Engineer: The target is beta-lactamase: MKKNKFRKGNEIMSKLCKANVYKACRNVSISYENGFGVKQDYFKAKELYEKACKGNDYVACFNLGIIYKYGQGIKQDYQKTNEFYKKACDGGHNTACFYYNAQEVK

The starting nanobody, numbered sequentially along its chain, is: QVQLVETGGGLVQAGGSLRLSCAASGNFGNIRLMGWYRQAPGKQRELVAAIFGDGSTGYADSVQGRFTISRDNAKNAVYLQMNSLTPEDTAVYFCNAYVRPSSSTPESEKYWGQGTQVTVSS

In silico complex, binder last:
Amino acid sequence: MKKNKFRKGNEIMSKLCKANVYKACRNVSISYENGFGVKQDYFKAKELYEKACKGNDYVACFNLGIIYKYGQGIKQDYQKTNEFYKKACDGGHNTACFYYNAQEVK
Amino acid sequence: QVQLVETGGGLVQAGGSLRLSCAASGNFGNIRLMGWYRQAPGKQRELVAAIFGDGSTGYADSVQGRFTISRDNAKNAVYLQMNSLTPEDTAVYFCNAYVRPSSSTPESEKYWGQGTQVTVSS
């Protein structure tokens, strides 16, 4: 029952994402990341997080940084992690800001 | 331009407290984060506490519950209250400001104070 509810929700959010409702892109990304009503697919989640982040959804930027930090379905890349944390930080995401600044040693 | 000067360091017995102050001058409008870092001999500099523009705070696990960062916007000052100090807290403490990009400074900038020594004796 919960999987069928997610499936219909994902269909709606996918249409909204195509119409550049970036919060919807992030919501569909979360579904692909966790397998909610869709088969888990880290590459698809990454693509949709990238679209949302380009549209200044800074939670999506933070989540994209996490994907690169752990190499989930893609090659681990700490430089990209920091790049996306920085974008999220500059956009007002405080957790990303703490992590970005905690990793800069100089 | 932001300039930072730390005060309040010194020698304290284990279990004691210190309050560090950081006097800031310059433009606060673009500051995303002000923070306290520390560097013990032979170790990398680490962020221990941060305060954001909205007043929310973040702490390293090693100081959570013992240290409190606060800000006085009227005085352009940031404080670090350090309680229940142990010898492991011995370090030079640095005040830091992170300034996000703007039209006149297209890259982010970090500003550092000169540091203040904190020594916790057993």

Analyst: All structures and binding effects here are computational predictions, not experimental measurements.

Engineer: The first trial puts alanine in place of the binder's Tyr59, which grazes target Phe98 from CDR2, and leucine in place of Arg100, which rests against target Asp90 from CDR3. What is the impact on binding strength?

Analyst: Predicted strength increases, and this becomes the running best. Both new residues keep the old contacts. Binder Arg32 gains a hydrogen bond to the backbone of target Gly92, and binder Tyr98 settles against Asp90, while binder Leu33 loses target Cys97. Neither mutation can be credited alone.

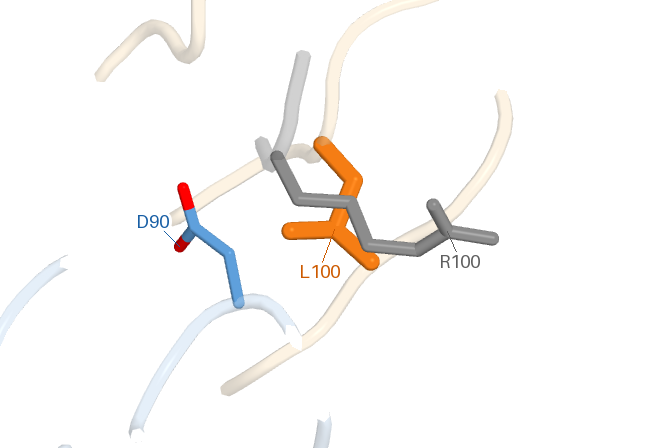
Leucine replaces binder Arg100 beside Asp90, with the old side chain gray, the new one orange and the target blue. Here and below, any dashes link polar atoms that lie close in one sampled model; some don't hold up in repeat predictions, and the text doesn't count them.

Engineer: Binder Leu33, in CDR1, lies against target Asn101. Would methionine in its place raise or lower binding?

Analyst: Raise it, the prediction says, so Met33 is carried forward. It touches the same Asn101. Its flexible, unbranched chain may fit better, though the contacts don't explain the gain.

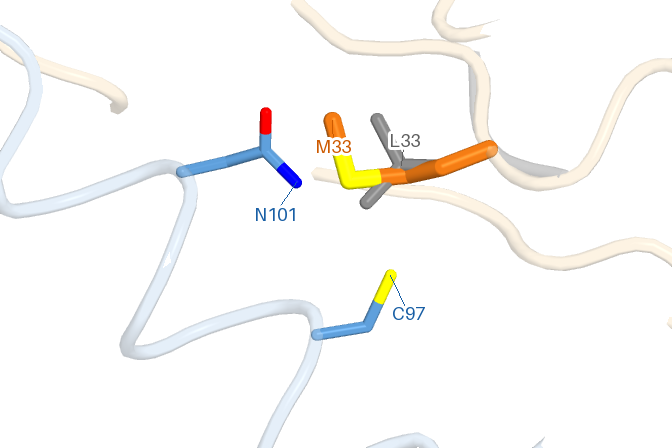
Methionine replaces binder Leu33 near target Cys97 and Asn101.

Engineer: Binder Arg32, in CDR1, hydrogen-bonds to target Asn94 and the backbones of Cys89 and Gly92, and touches Cys97. Would phenylalanine there, with leucine in place of Ala59 at the edge of target Phe98, make binding worse or better?

Analyst: Much worse, as modelled. Phe32 touches Gly92, Asn94 and Cys97, but its ring cannot make arginine's hydrogen bonds. That is the likely cost, although Leu59, still only grazing Phe98, could contribute.

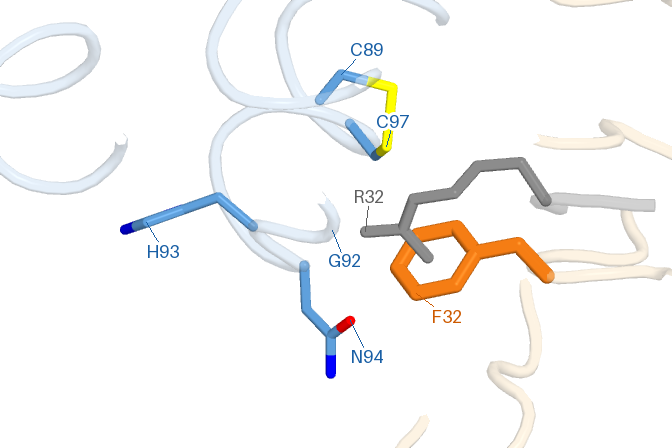
Phenylalanine replaces binder Arg32 among target Cys89, Gly92, His93, Asn94 and Cys97.

Engineer: Does histidine in place of binder Leu100, which sits against target Asp90, improve binding, or is it a liability?

Analyst: It's a large predicted liability. His100 hardly reaches Asp90, suggesting that a flat ring fits this spot less well than leucine.

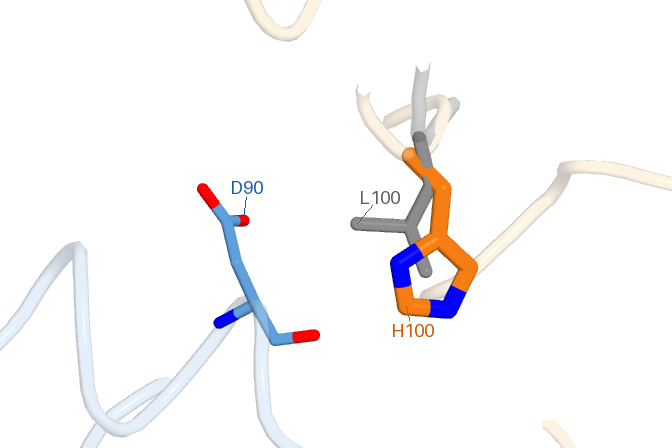
Histidine replaces binder Leu100 beside target Asp90.

Engineer: Take tyrosine in place of both Arg32 and Phe52, and lysine in place of Leu100. The arginine bonds around target Gly92, the leucine meets Asp90, and Phe52, in CDR2, covers target Asn94, Cys97 and Phe98. What's the effect?

Analyst: Negative, and strongly so in the prediction. No reliable binding arrangement emerges. Losing arginine's hydrogen bonds may matter, but the three mutations can't be separated.

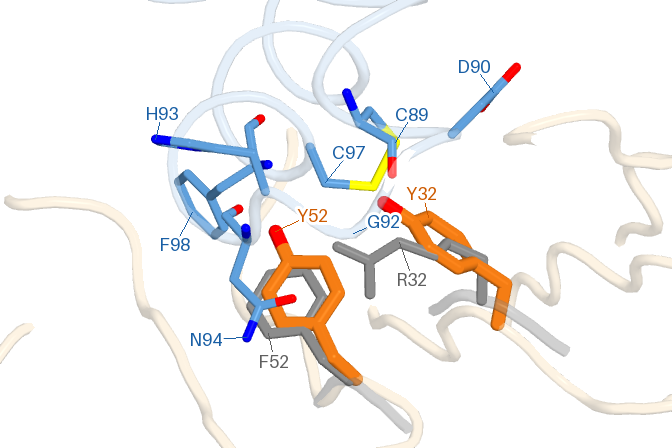
Tyrosines replace binder Arg32 and Phe52 near target Cys89, Asn94 and Phe98, with the variant overlaid on the earlier pose.

Engineer: Binder Tyr98, in CDR3, touches target Cys89 and Tyr100 and hydrogen-bonds to Asp90. With histidine in its place, and asparagine in place of Leu100, also against Asp90, does the variant bind less well than the running best?

Analyst: Yes, it is predicted to bind far less well, and its placement is uncertain. Histidine is shorter than tyrosine and asparagine more polar than leucine, so the fit around Asp90 may suffer twice.

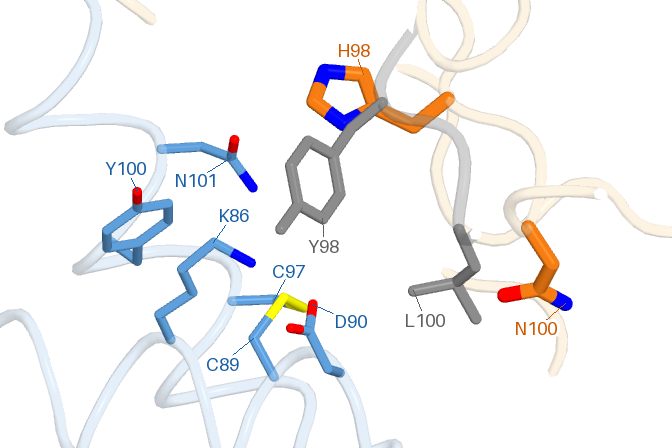
Histidine and asparagine replace binder Tyr98 and Leu100 near target Cys89, Asp90 and Tyr100.

Engineer: What is the impact of phenylalanine in place of Arg32 and tryptophan in place of Tyr98, which hydrogen-bond around target Gly92 and to Asp90, respectively?

Analyst: Computed binding strength falls sharply, leaving no trustworthy pose. The arginine's donors and the tyrosine's hydroxyl both disappear, plausibly removing two anchors at once.

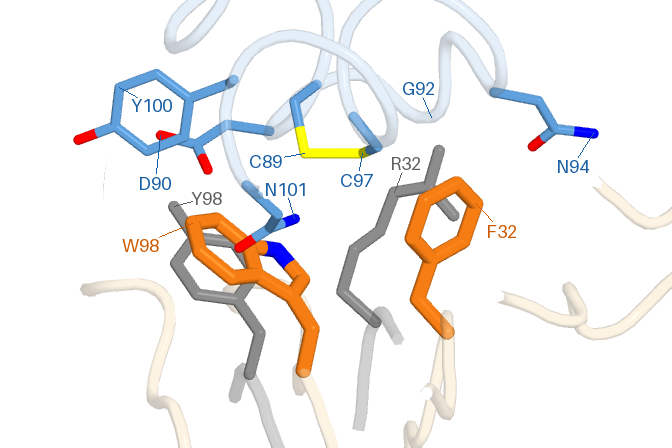
Phenylalanine and tryptophan replace binder Arg32 and Tyr98 near target Cys89, Asp90 and Gly92.

Engineer: Binder Gly58, in CDR2, just brushes target Phe98. Would asparagine in its place raise or lower binding?

Analyst: Neither; predicted binding is about unchanged, and glycine stays. Asn58 meets Phe98, and binder Tyr98 adds contacts with target Cys97 and Asn101. Perhaps a polar amide gains little from an aromatic neighbor.

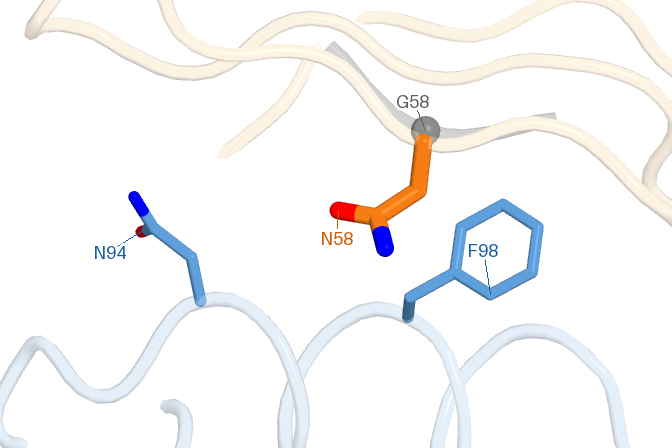
Asparagine replaces binder Gly58 near target Asn94 and Phe98.

Engineer: Binder Asp54, in CDR2, hydrogen-bonds to target Asn94. Would glutamate there, with serine in place of Gly58 beside target Phe98, be worse or better?

Analyst: Neither, in the model, so the running best stands. The longer Glu54 keeps the hydrogen bond. Ser58 gains contact with Phe98 while binder Phe52 loses it, which may be an even trade.

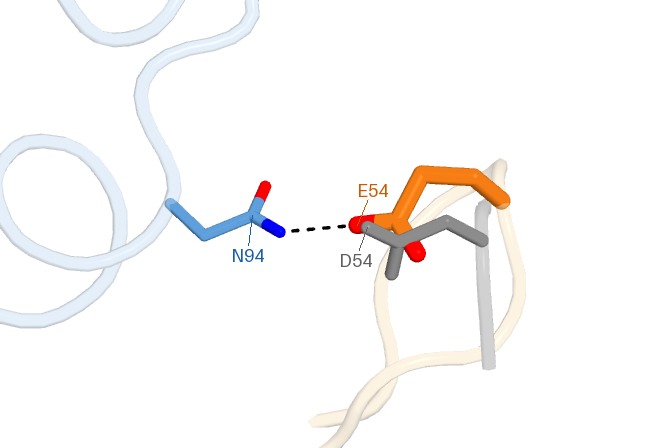
Glutamate replaces binder Asp54 beside target Asn94.

Engineer: Consider leucine in place of Phe52, proline in place of Tyr98 and glycine in place of Leu100. The first covers target Asn94, Cys97 and Phe98, and the others meet Asp90. Improvement or liability?

Analyst: A severe predicted liability, with no dependable docking. All three side chains shrink, probably stripping away contact surface, and proline and glycine may also reshape CDR3.

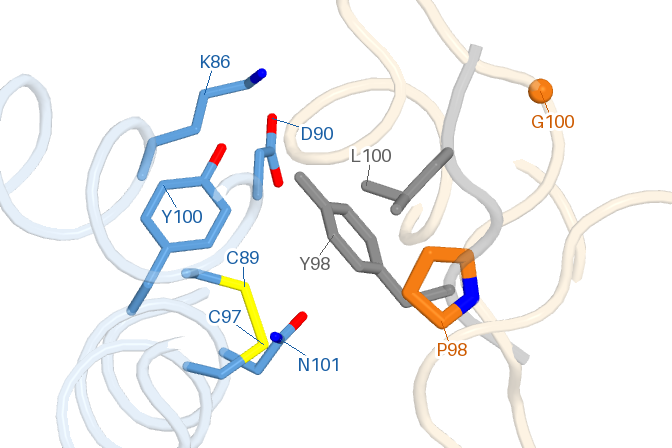
Proline and glycine replace binder Tyr98 and Leu100 near target Cys89, Asp90 and Tyr100, with the variant overlaid on the earlier pose.

Engineer: What's the effect of phenylalanine alone in place of Leu100, against target Asp90?

Analyst: Strongly negative, by prediction. Phe100 only skims Asp90, and binder Tyr98 loses its close packing there. As with histidine, a ring seems to fit poorly, so being hydrophobic isn't enough.

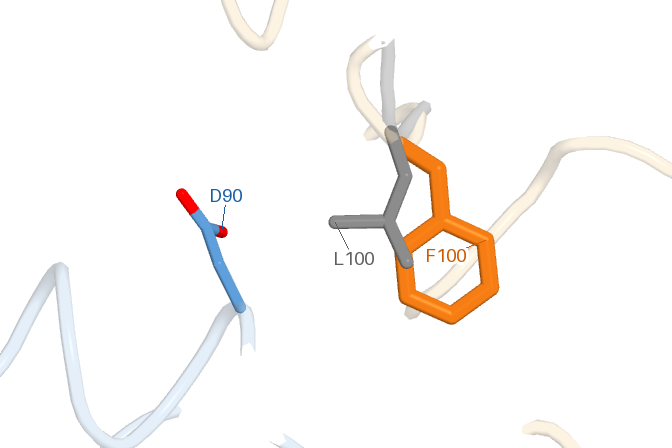
Phenylalanine replaces binder Leu100 beside target Asp90.

Engineer: Now tyrosine goes in place of Arg32, histidine in place of Asp54 and threonine in place of Leu100. The first two originals hydrogen-bond to target Asn94, and the third touches Asp90. Does this bind less well?

Analyst: Yes, far less well in the prediction, which finds no convincing pose. Disturbing two partners of Asn94 could be responsible, but so could the threonine.

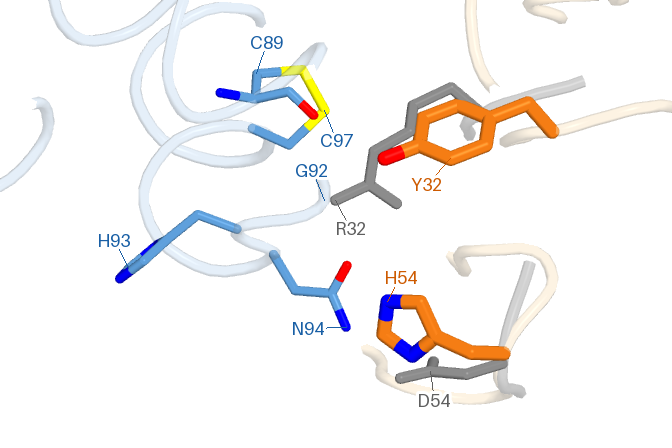
Tyrosine and histidine replace binder Arg32 and Asp54 near target Gly92, Asn94 and Cys97, with the variant overlaid on the earlier pose.

Engineer: What is the impact of just histidine in place of Phe52, over target Asn94, Cys97 and Phe98?

Analyst: Predicted strength drops steeply, and this mutation alone leaves the pose uncertain. That largely nonpolar patch of helix probably needs more hydrophobic cover than a smaller, polar ring provides.

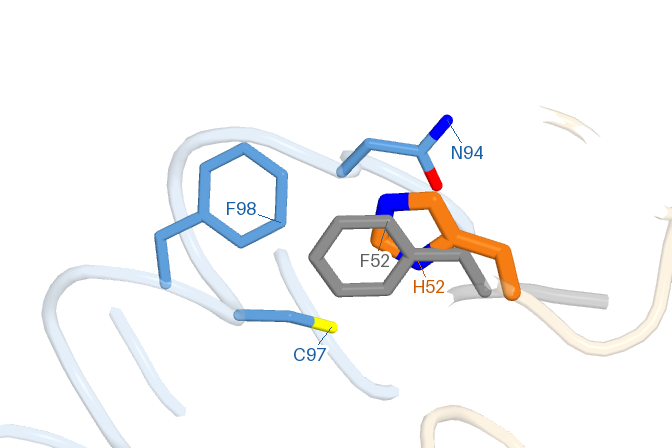
Histidine replaces binder Phe52 near target Asn94, Cys97 and Phe98.

Engineer: Binder Met33 touches target Asn101, Ala59 grazes target Phe98, and Glu109 in CDR3 has no steady partner. Would phenylalanine, tyrosine and glutamine in their respective places raise or lower binding?

Analyst: Lower it, the model suggests. Phe33 adds target Cys97, while Tyr59 and Gln109 gain nothing. Binder Phe52 loses Phe98, and binder Tyr98 trades packing against Asp90 for Cys97. The added bulk may displace useful neighbors.

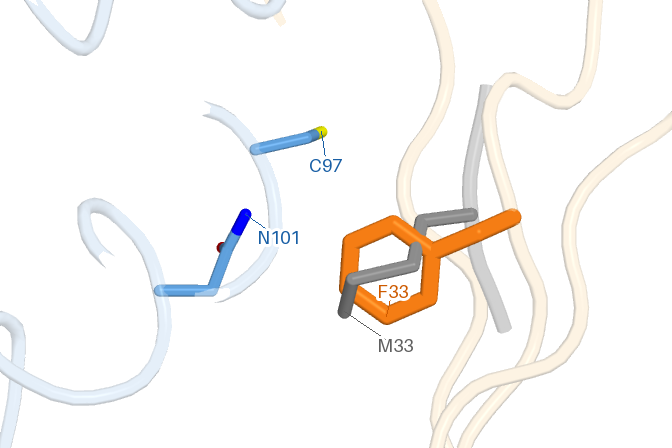
Phenylalanine replaces binder Met33 near target Cys97 and Asn101.

Engineer: Would valine in place of Leu100, against target Asp90, be worse or better?

Analyst: Worse, as computed, though less drastically than the rings. Val100 still touches Asp90, and binder Tyr98 gains target Cys97, so the contacts don't explain the loss. Leucine's extra reach may help.

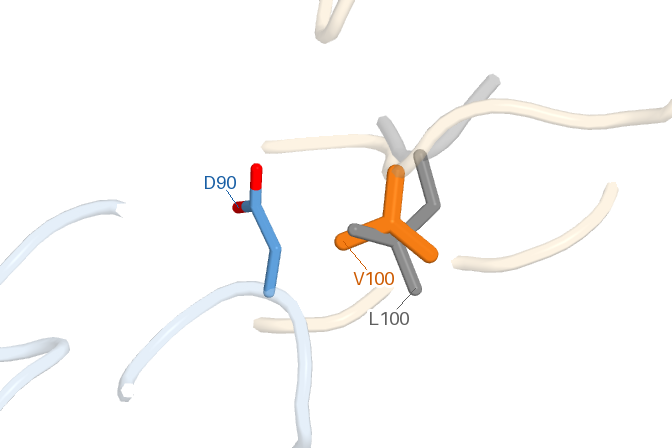
Valine replaces binder Leu100 beside target Asp90.

Engineer: Do tyrosine in place of Gly58, beside target Phe98, and phenylalanine in place of Leu100, against Asp90, improve binding, or are they a liability?

Analyst: A major predicted liability, with no credible placement. Phe100 is already costly alone, so this says little about Tyr58 except that it offers no rescue.

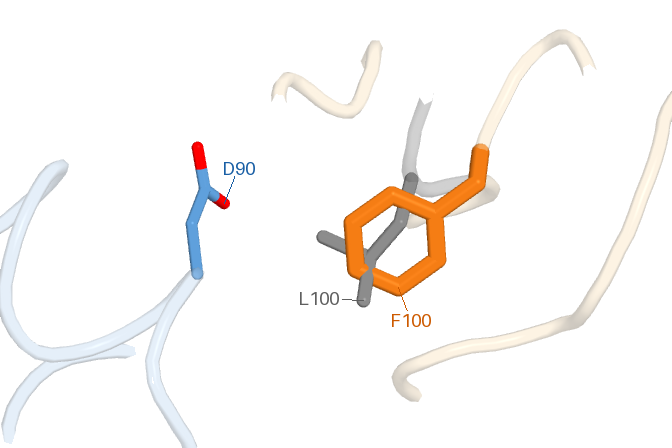
Phenylalanine replaces binder Leu100 next to target Asp90.

Engineer: What's the effect of glutamine in place of Arg32, phenylalanine in place of Tyr98 and histidine in place of Leu100? The originals engage the target from Cys89 and Asp90 through to Asn94.

Analyst: Very negative, in the model, and the pose is unresolved. His100 could account for much of that. Glutamine also lacks arginine's reach, and phenylalanine has no hydroxyl to offer Asp90.

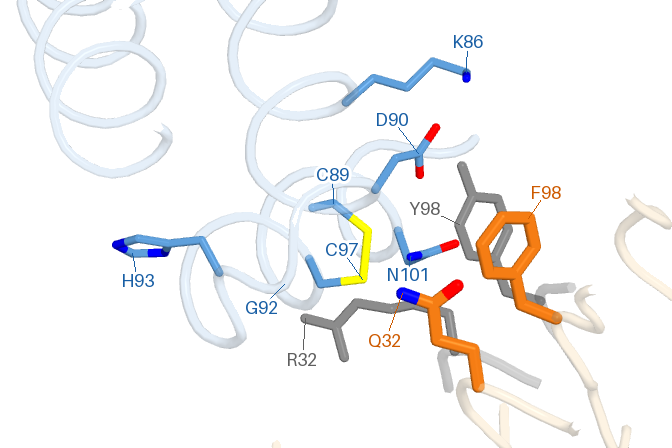
Phenylalanine and glutamine replace binder Tyr98 and Arg32 near target Cys89, Asp90 and Gly92, with the variant overlaid on the earlier pose.

Engineer: With lysine in place of Gly58, at the edge of target Phe98, does the variant bind less well?

Analyst: Yes, it is expected to. Lys58 reaches Phe98, and binder Tyr98 gains target Asn101, so contacts alone don't account for it. A long, charged chain may be less welcome here than small, neutral ones.

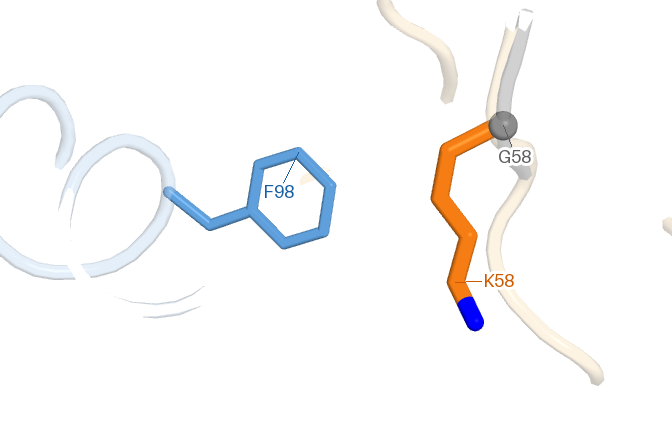
Lysine replaces binder Gly58 beside target Phe98, with the old binder overlaid on the new pose.

Engineer: Take alanine in place of both Gly58 and Glu107, and histidine in place of Lys110. The glycine brushes target Phe98. In CDR3, the glutamate has no steady partner, while the lysine hydrogen-bonds to target Asn101 and forms a salt bridge with Glu104. What is the impact?

Analyst: Predicted strength increases, and all three are kept. Ala58 rests against Phe98, and Ala107 stays free. His110 gives up the salt bridge but keeps the hydrogen bond and nestles against Asn101 and target Val105. In the binder's framework, Tyr37 now meets Val105, and Gln44 and Arg45 meet target Lys106. The broader interface probably helps, though no single mutation can claim it.

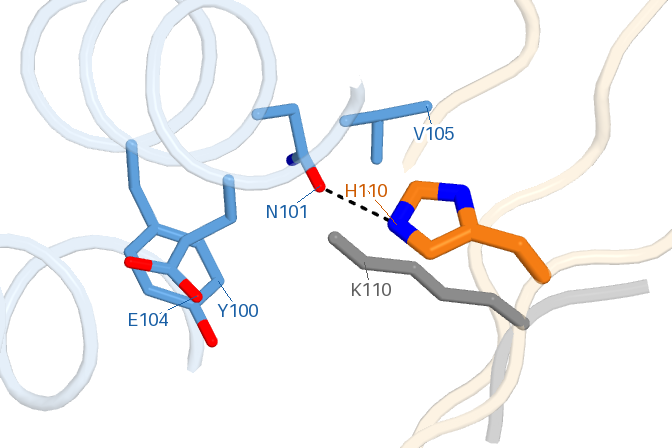
Histidine replaces binder Lys110 near target Tyr100, Asn101, Glu104 and Val105.

Engineer: Which design is best overall?

Analyst: That one, carrying Met33, Ala58, Ala59, Leu100, Ala107 and His110. It is predicted to bind far better than the start, with moderate confidence in the interface. Its sequence is: QVQLVETGGGLVQAGGSLRLSCAASGNFGNIRMMGWYRQAPGKQRELVAAIFGDGSTAAADSVQGRFTISRDNAKNAVYLQMNSLTPEDTAVYFCNAYVLPSSSTPASEHYWGQGTQVTVSS

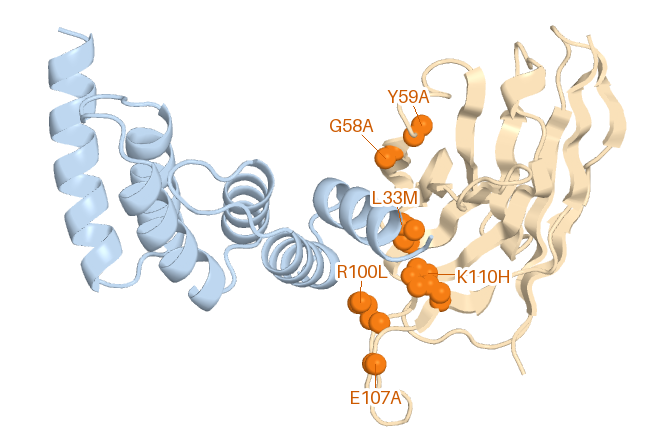
The final complex shows the target in pale blue, the binder in pale orange and the side chains that differ from the start as orange spheres.

Engineer: What does this target want from a binder?

Analyst: The predictions favor hydrogen bonds around target Cys89 to Asn94. Binder Arg32 supplies them to the backbone and Asn94, Asp54 and Ser56 also bond to Asn94, and Tyr98 bonds to Asp90 while lying against the adjoining helix. Every variant replacing Arg32 or Tyr98 fares far worse, though always alongside other mutations.

Along the target helix from Asn94 to Ala102, they favor nonpolar cover: the binder's Phe52 ring, flexible Met33, framework Leu47, and small Ala50 and Ala58. Leucine suits binder position 100, and His110, with nearby framework residues, extends the interface to the target's Val105 and Lys106.

They argue against rings or valine at binder position 100, histidine at 52 and lysine at 58. Extra contacts alone are a poor guide, since several variants gain them without any predicted gain in binding.